# Mutating a nanobody against a Cytophagales DUF559 protein

The target is a DUF559 domain-containing protein from Cytophagales.

Target sequence: MPHQEYAKRMELQSTEESMRLYFALKERGVPAKLEQFDGYKHIDISVPEAKVNIEVDGIHHNRDAKQALSDLKRTYYSFLRGYLTIRIPNSLVRNDKLLDETADYLVDMLNVNRSNNFSKRRN

Starting nanobody, numbered sequentially: QVQLVESGGGLVQAGGSLRLSCAASGSIGSIDLMGWYRQAPGKQRELVATIDDDGNTYYADSVKGRFTISRDNAKNTVYLQMNSLKPEDTAVYYCRHWILRGGRYENYWGQGTQVTVSS

Modelled complex:
Amino acid sequence: MPHQEYAKRMELQSTEESMRLYFALKERGVPAKLEQFDGYKHIDISVPEAKVNIEVDGIHHNRDAKQALSDLKRTYYSFLRGYLTIRIPNSLVRNDKLLDETADYLVDMLNVNRSNNFSKRRN
Amino acid sequence: QVQLVESGGGLVQAGGSLRLSCAASGSIGSIDLMGWYRQAPGKQRELVATIDDDGNTYYADSVKGRFTISRDNAKNTVYLQMNSLKPEDTAVYYCRHWILRGGRYENYWGQGTQVTVSS
Repeated sequence: MPHQEYAKRMELQSTEESMRLYFALKERGVPAKLEQFDGYKHIDISVPEAKVNIEVDGIHHNRDAKQALSDLKRTYYSFLRGYLTIRIPNSLVRNDKLLDETADYLVDMLNVNRSNNFSKRRN
Repeated sequence: QVQLVESGGGLVQAGGSLRLSCAASGSIGSIDLMGWYRQAPGKQRELVATIDDDGNTYYADSVKGRFTISRDNAKNTVYLQMNSLKPEDTAVYYCRHWILRGGRYENYWGQGTQVTVSS
């Protein structure tokens, strides 16, 4: 039953948070893709046309120095390939109004970065 | 409302194959993403695979190379071909469709279909 599973679906928060931002960008015409890295269950968002990666970070992100260094290395190597990495705290994704505002700012950044012309949905 | 109907689950020996189907019916908007999740007993539901309207796919690492997602837009149906099945693949499999309606994505879940892989 769909209703019986609502509580368990809430436990998939990090995946679902990335999906929420992904769809907010898709609604704005951004050609976003879901990306995955070996050995991690973290889902990233990429926009190859603009050479931008977008990551949604959890509440406890950066509490482990090893993890923080690993994240910096990924950003560095993506940067060497011409990619900008934008990290979005999940607190900006959980609220619908904040999500819309975040997506609008991301569209502005994407439009500046590669002469892209994505539209905003913010009123 | 949209209704999702899954089929194709069952009992299979390790190393075997199954093909899951999920058809959308009812008042259908534009379907831009279709996907499969699974939930094993005592574990959290996990994303298995997605396919968007351009055919771009995503696979969880645990199934990459063994499972293939596909869609038939004329039937509003998503398929999951599961090969080289392992006991660890035993779970209830749920389909999920994201449907664009009125400028916003709505999501819908199926009721689930049991897949049991015996050793």

All structures and binding outcomes here are computed, not measured.

## CDR2 and CDR3

Should Y59N, at a binder tyrosine that only grazes target Q36, weaken binding relative to the starting design?

No, predicted binding is about the same, so the starting design remains the reference. N59 also only grazes Q36, which suggests the ring contributes little.

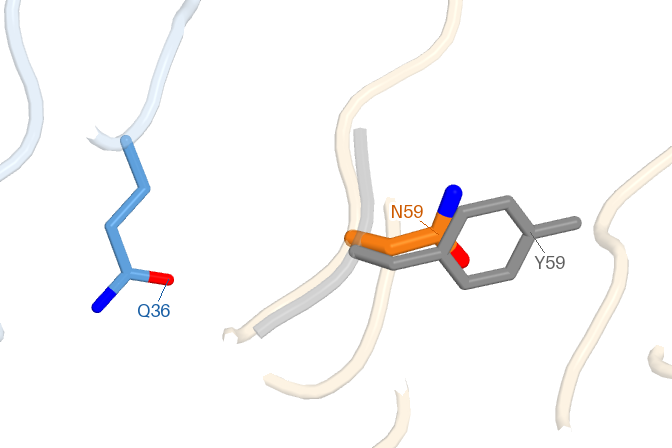
Y59N beside target Q36, with the old side chain gray, the new one orange and the target residue blue. Here and below, any dashes link polar atoms that lie close in one sampled model; the discussion ignores those that don't recur across predictions.

Binder R96 forms a salt bridge with target E16, and W98 rests against target M19 and F23. Where does a variant with R96H and W98L stand?

Far behind the reference in predicted binding, with no reliable placement on the target. Histidine is shorter than arginine and mostly neutral, and leucine covers less surface than tryptophan, so either mutation could be responsible.

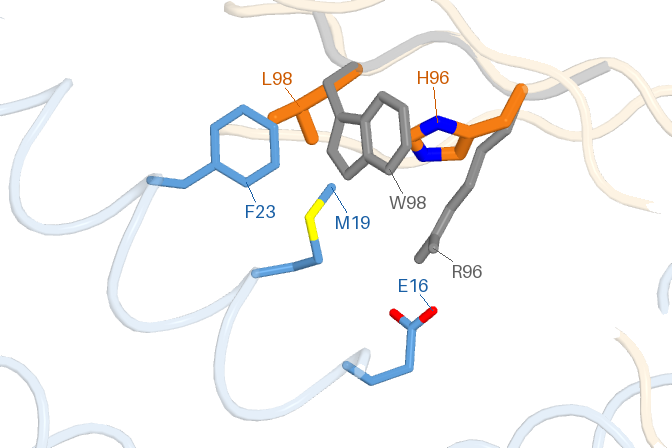
R96H and W98L overlaid on the earlier pose, with target E16, M19 and F23.

Binder N56 brushes target K33, while R104 pairs with target D100 and lies against the like-charged target R121. Do N56Q and R104H leave the target held more firmly?

No, less firmly, in the prediction. Losing the salt bridge may matter, but the pose is too uncertain to tell.

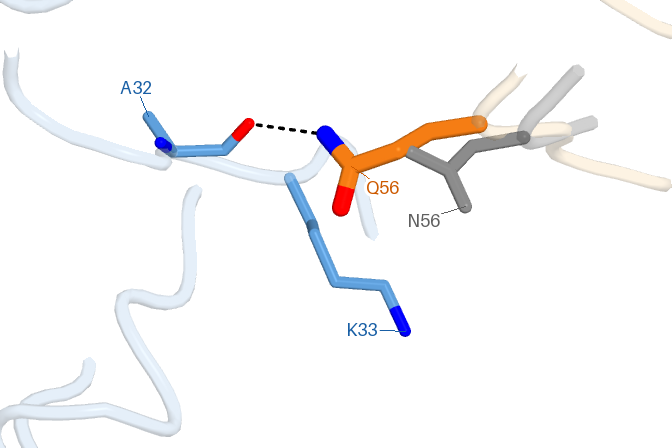
N56Q near target A32 and K33.

Binder W98 covers target M19 and F23. Binder Y105 meets target F23 and E27, with a backbone hydrogen bond to the latter. What effect do W98F and Y105K have on affinity?

The predicted effect is strongly negative, and no dependable pose emerges. Both mutations take aromatic surface away from F23, a plausible shared cause.

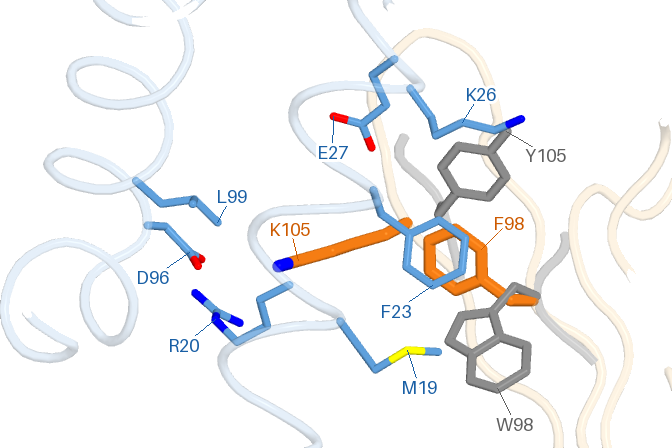
W98F and Y105K overlaid on the earlier pose, with target residues including M19, F23 and E27.

Binder N56 skims target K33, and Y58 lies against target Q36 and I43, hydrogen-bonding to Q36. How does a variant with N56S and Y58F rank?

Level with the reference in predicted binding, so it is not kept. S56 hydrogen-bonds to K33, and F58 extends its packing to target L34 and E35, perhaps offsetting the lost hydrogen bond.

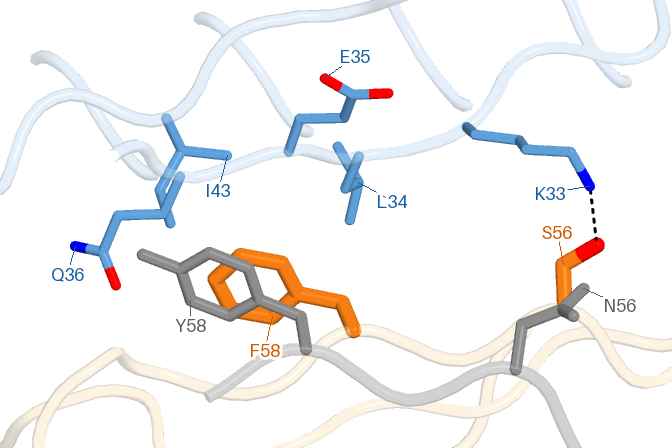
N56S and Y58F with target K33, L34, E35, Q36 and I43.

Binder N107 has no lasting contact with the target. Does N107Y damage binding?

It doesn't; predicted binding improves greatly, and this variant becomes the reference. Y107 lies against target R20 and hydrogen-bonds to it. The pose also shifts, bringing binder I31, L33 and L47 against target E27, Y22 and M19, respectively, so the gain may partly reflect a new overall fit.

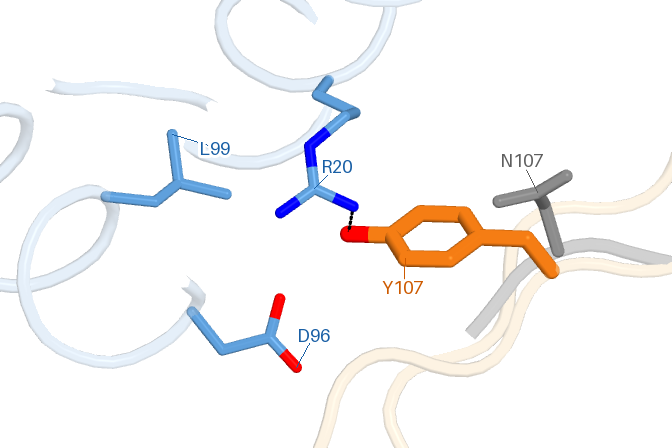
N107Y with target R20, D96 and L99, the old binder overlaid on the new pose.

## CDR1 and CDR2

Binder D32 grazes target F23, and N56 now rests on target K26. Should D32F with N56T bind worse than the reference?

Yes, it is predicted to bind far worse. Phenylalanine may be too bulky here, but without a trustworthy pose the cause stays open.

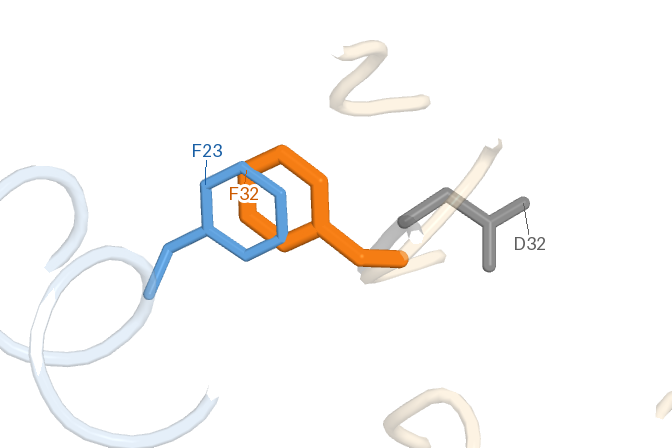
D32F overlaid on the earlier pose, beside target F23.

Binder T50 touches target M19, and N56 touches target K26. Where do T50Y and N56R put the design?

Ahead in predicted binding, making this the new reference. Y50 spans target M19, L34 and I43, while R56 lies along target K33 and forms a salt bridge with target E35. The pose shifts again, settling binder D32 against target Y22 and F23. Fuller hydrophobic packing and the new charge pair may both help.

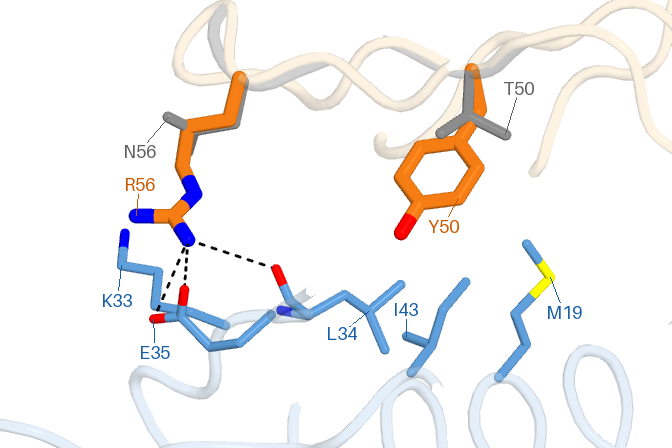
T50Y and N56R with target M19, K33, L34, E35 and I43, the old binder overlaid on the new pose.

## The periphery of CDR3

Binder G102 makes no persistent target contact. Does G102E give a firmer hold?

No, the modelled hold is about as firm, and the reference stays. E102 finds no steady partner either, which probably explains the result.

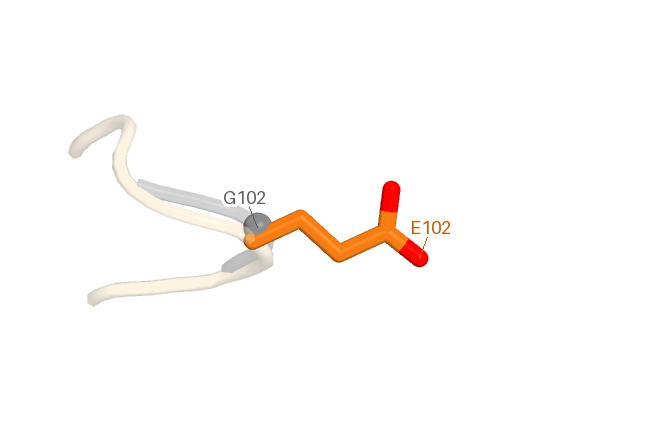
G102E, with no target residue close enough to draw.

In the current pose, neither binder G102 nor Y107 keeps contact with the target. Is the effect of G102E with Y107S positive, negative or null?

Positive for predicted affinity, and both mutations enter the reference. Neither new residue engages the target steadily, so contacts do not explain the gain. Since G102E alone is neutral, Y107S or the combination is the likely source.

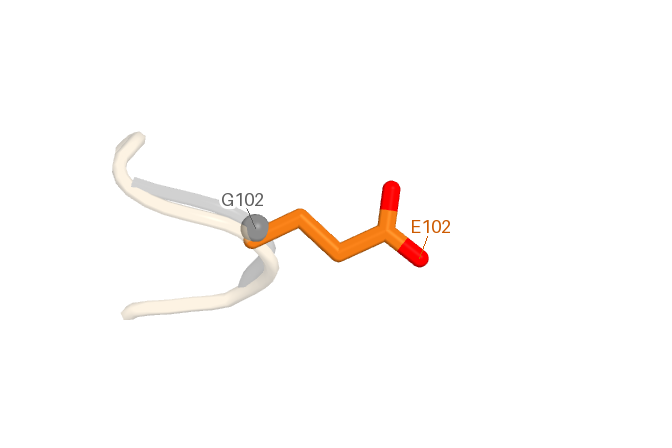
G102E in the double variant, with no target residue near enough to show.

## The target's helical face and neighboring strand

Binder Y50 covers target M19, L34 and I43, and R96 pairs with target E16. How should a variant with Y50I and R96K be ranked?

Far below the reference in computed binding. I50 scarcely reaches L34, and K96 loses the salt bridge despite keeping its charge. Both the ring's breadth and arginine's reach may matter, though this variant cannot separate them.

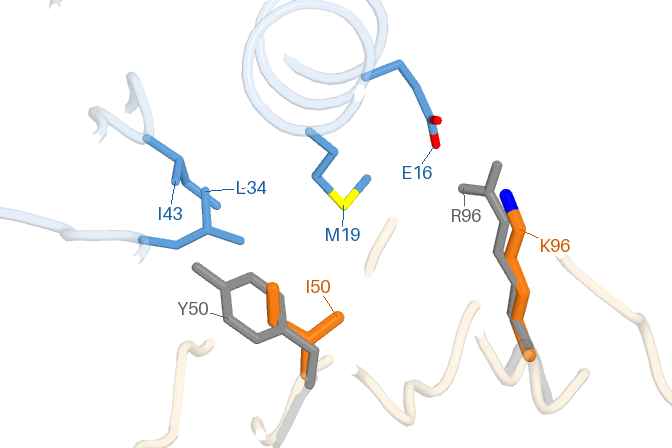
Y50I and R96K with target E16, M19, L34 and I43.

Binder R56 lies along target K33 and pairs with target E35, while R104 now rests on target E27. Do R56K and R104I harm binding?

They do; predicted binding suffers. K56 keeps the salt bridge but loses the packing against K33, and I104 hardly meets E27. The arginines seem to offer useful contact surface as well as charge.

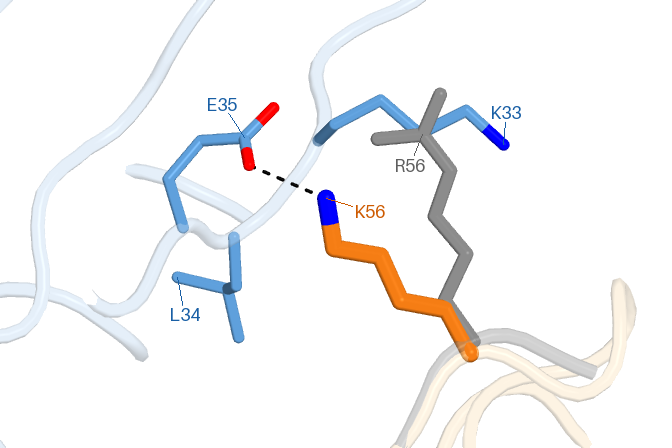
R56K with target K33, L34 and E35.

Should Y50T alone, replacing the binder ring that spans target M19, L34 and I43, weaken binding?

Yes, predicted binding is worse than the reference's. T50 only brushes M19, and the losses elsewhere include the salt bridge from binder D53 to target K26. This isolates the value of Y50: threonine is probably too small to cover the hydrophobic patch.

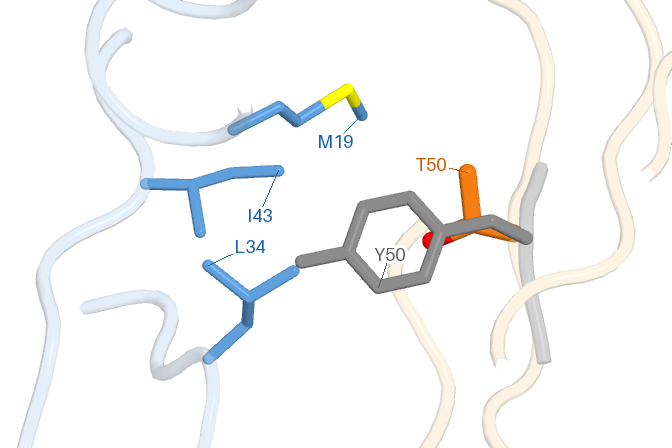
Y50T with target M19, L34 and I43.

Binder D32 sits against target Y22 and F23, hydrogen-bonds to Y22 and pairs with target K26. Where does D32Y stand when combined with Y50T, at the ring covering target M19, L34 and I43?

Far behind the reference, as predicted binding goes. Y32 touches Y22, F23 and K26 and hydrogen-bonds to the lysine, but the salt bridge and the hydrogen bond to Y22 are gone. T50 again only brushes M19. The drop exceeds that of Y50T alone, suggesting that aspartate's charge suits this site.

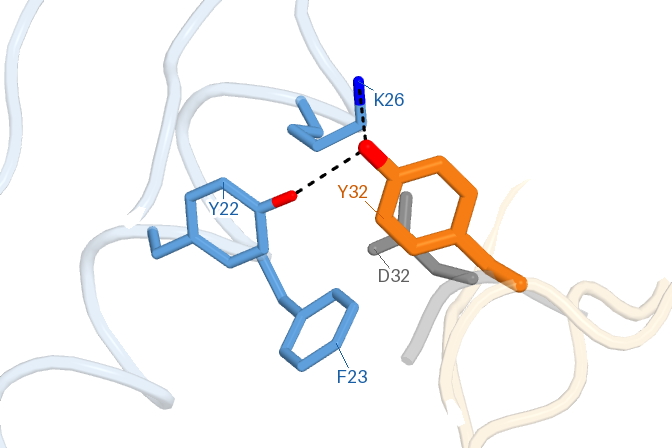
D32Y with target Y22, F23 and K26.

Binder Y105 nestles against target F23, K26 and E27, with a backbone hydrogen bond to E27. Does Y105W hold the target more firmly?

No, the expected hold is weaker. W105 keeps those contacts, but neighboring binder R104 loses its packing against E27. The larger ring may disturb the loop.

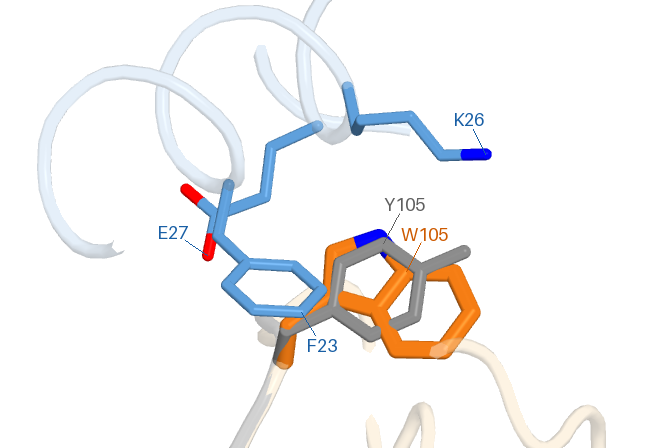
Y105W with target F23, K26 and E27.

Binder R56 engages target K33 and E35, and Y58 rests on target Q36 and I43. What is the effect of R56Q with Y58Q on affinity?

Negative, in the prediction. Q56 hydrogen-bonds to the backbone of target L34 but cannot form the E35 salt bridge, and Q58 only skims L34 and Q36. Lost charge, lost aromatic packing or both could account for it.

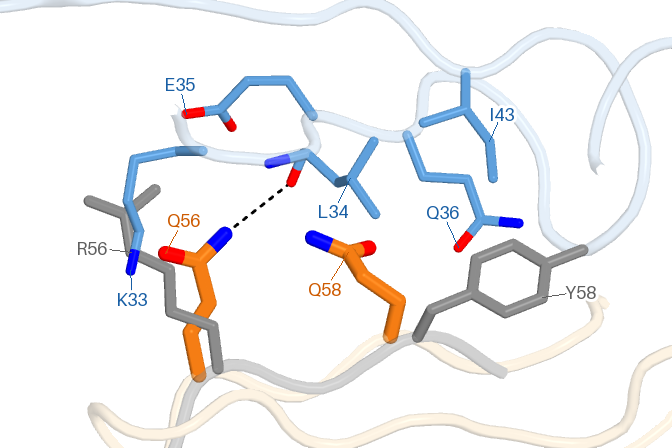
R56Q and Y58Q with target K33, L34, E35, Q36 and I43.

## The whole interface

The best design carries T50Y, N56R, G102E and N107S, the last by way of tyrosine. It is predicted to bind far better than the start, with a confidently modelled interface.

Final sequence: QVQLVESGGGLVQAGGSLRLSCAASGSIGSIDLMGWYRQAPGKQRELVAYIDDDGRTYYADSVKGRFTISRDNAKNTVYLQMNSLKPEDTAVYYCRHWILREGRYESYWGQGTQVTVSS

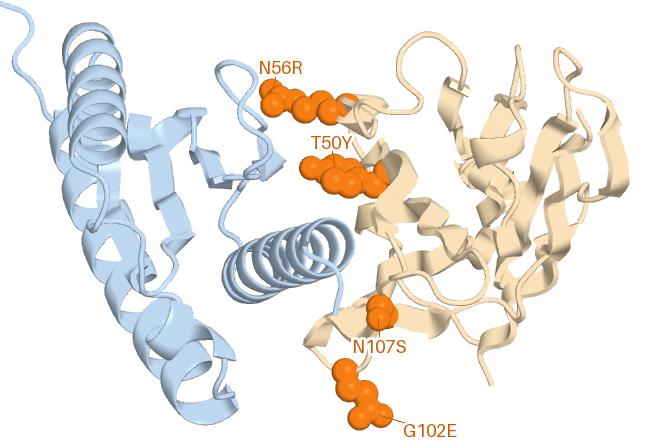
The final complex, with the target pale blue, the binder pale orange and side chains that differ from the start as orange spheres.

The predictions favor aromatic side chains over the target's hydrophobic surface. Binder Y50 on target M19, L34 and I43 is the clearest case. Binder W98 covers target M19 and F23, and binder position 105, also on F23, prefers tyrosine to tryptophan. Binder position 58 appears to accept tyrosine or phenylalanine.

Around these rings, they favor complementary charges: binder R96 and R56 opposite target E16 and E35, binder D32 and D53 opposite target K26, and binder D54 opposite target K33. The framework adds contacts, including hydrogen bonds from Y37 to target E16 and from the Q44 backbone to target E5.

The predictions argue against shrinking binder Y50 or enlarging Y105. Paired mutations also caution, less conclusively, against shrinking W98, putting a ring in place of D32, or assuming that lysine can stand in for an interface arginine.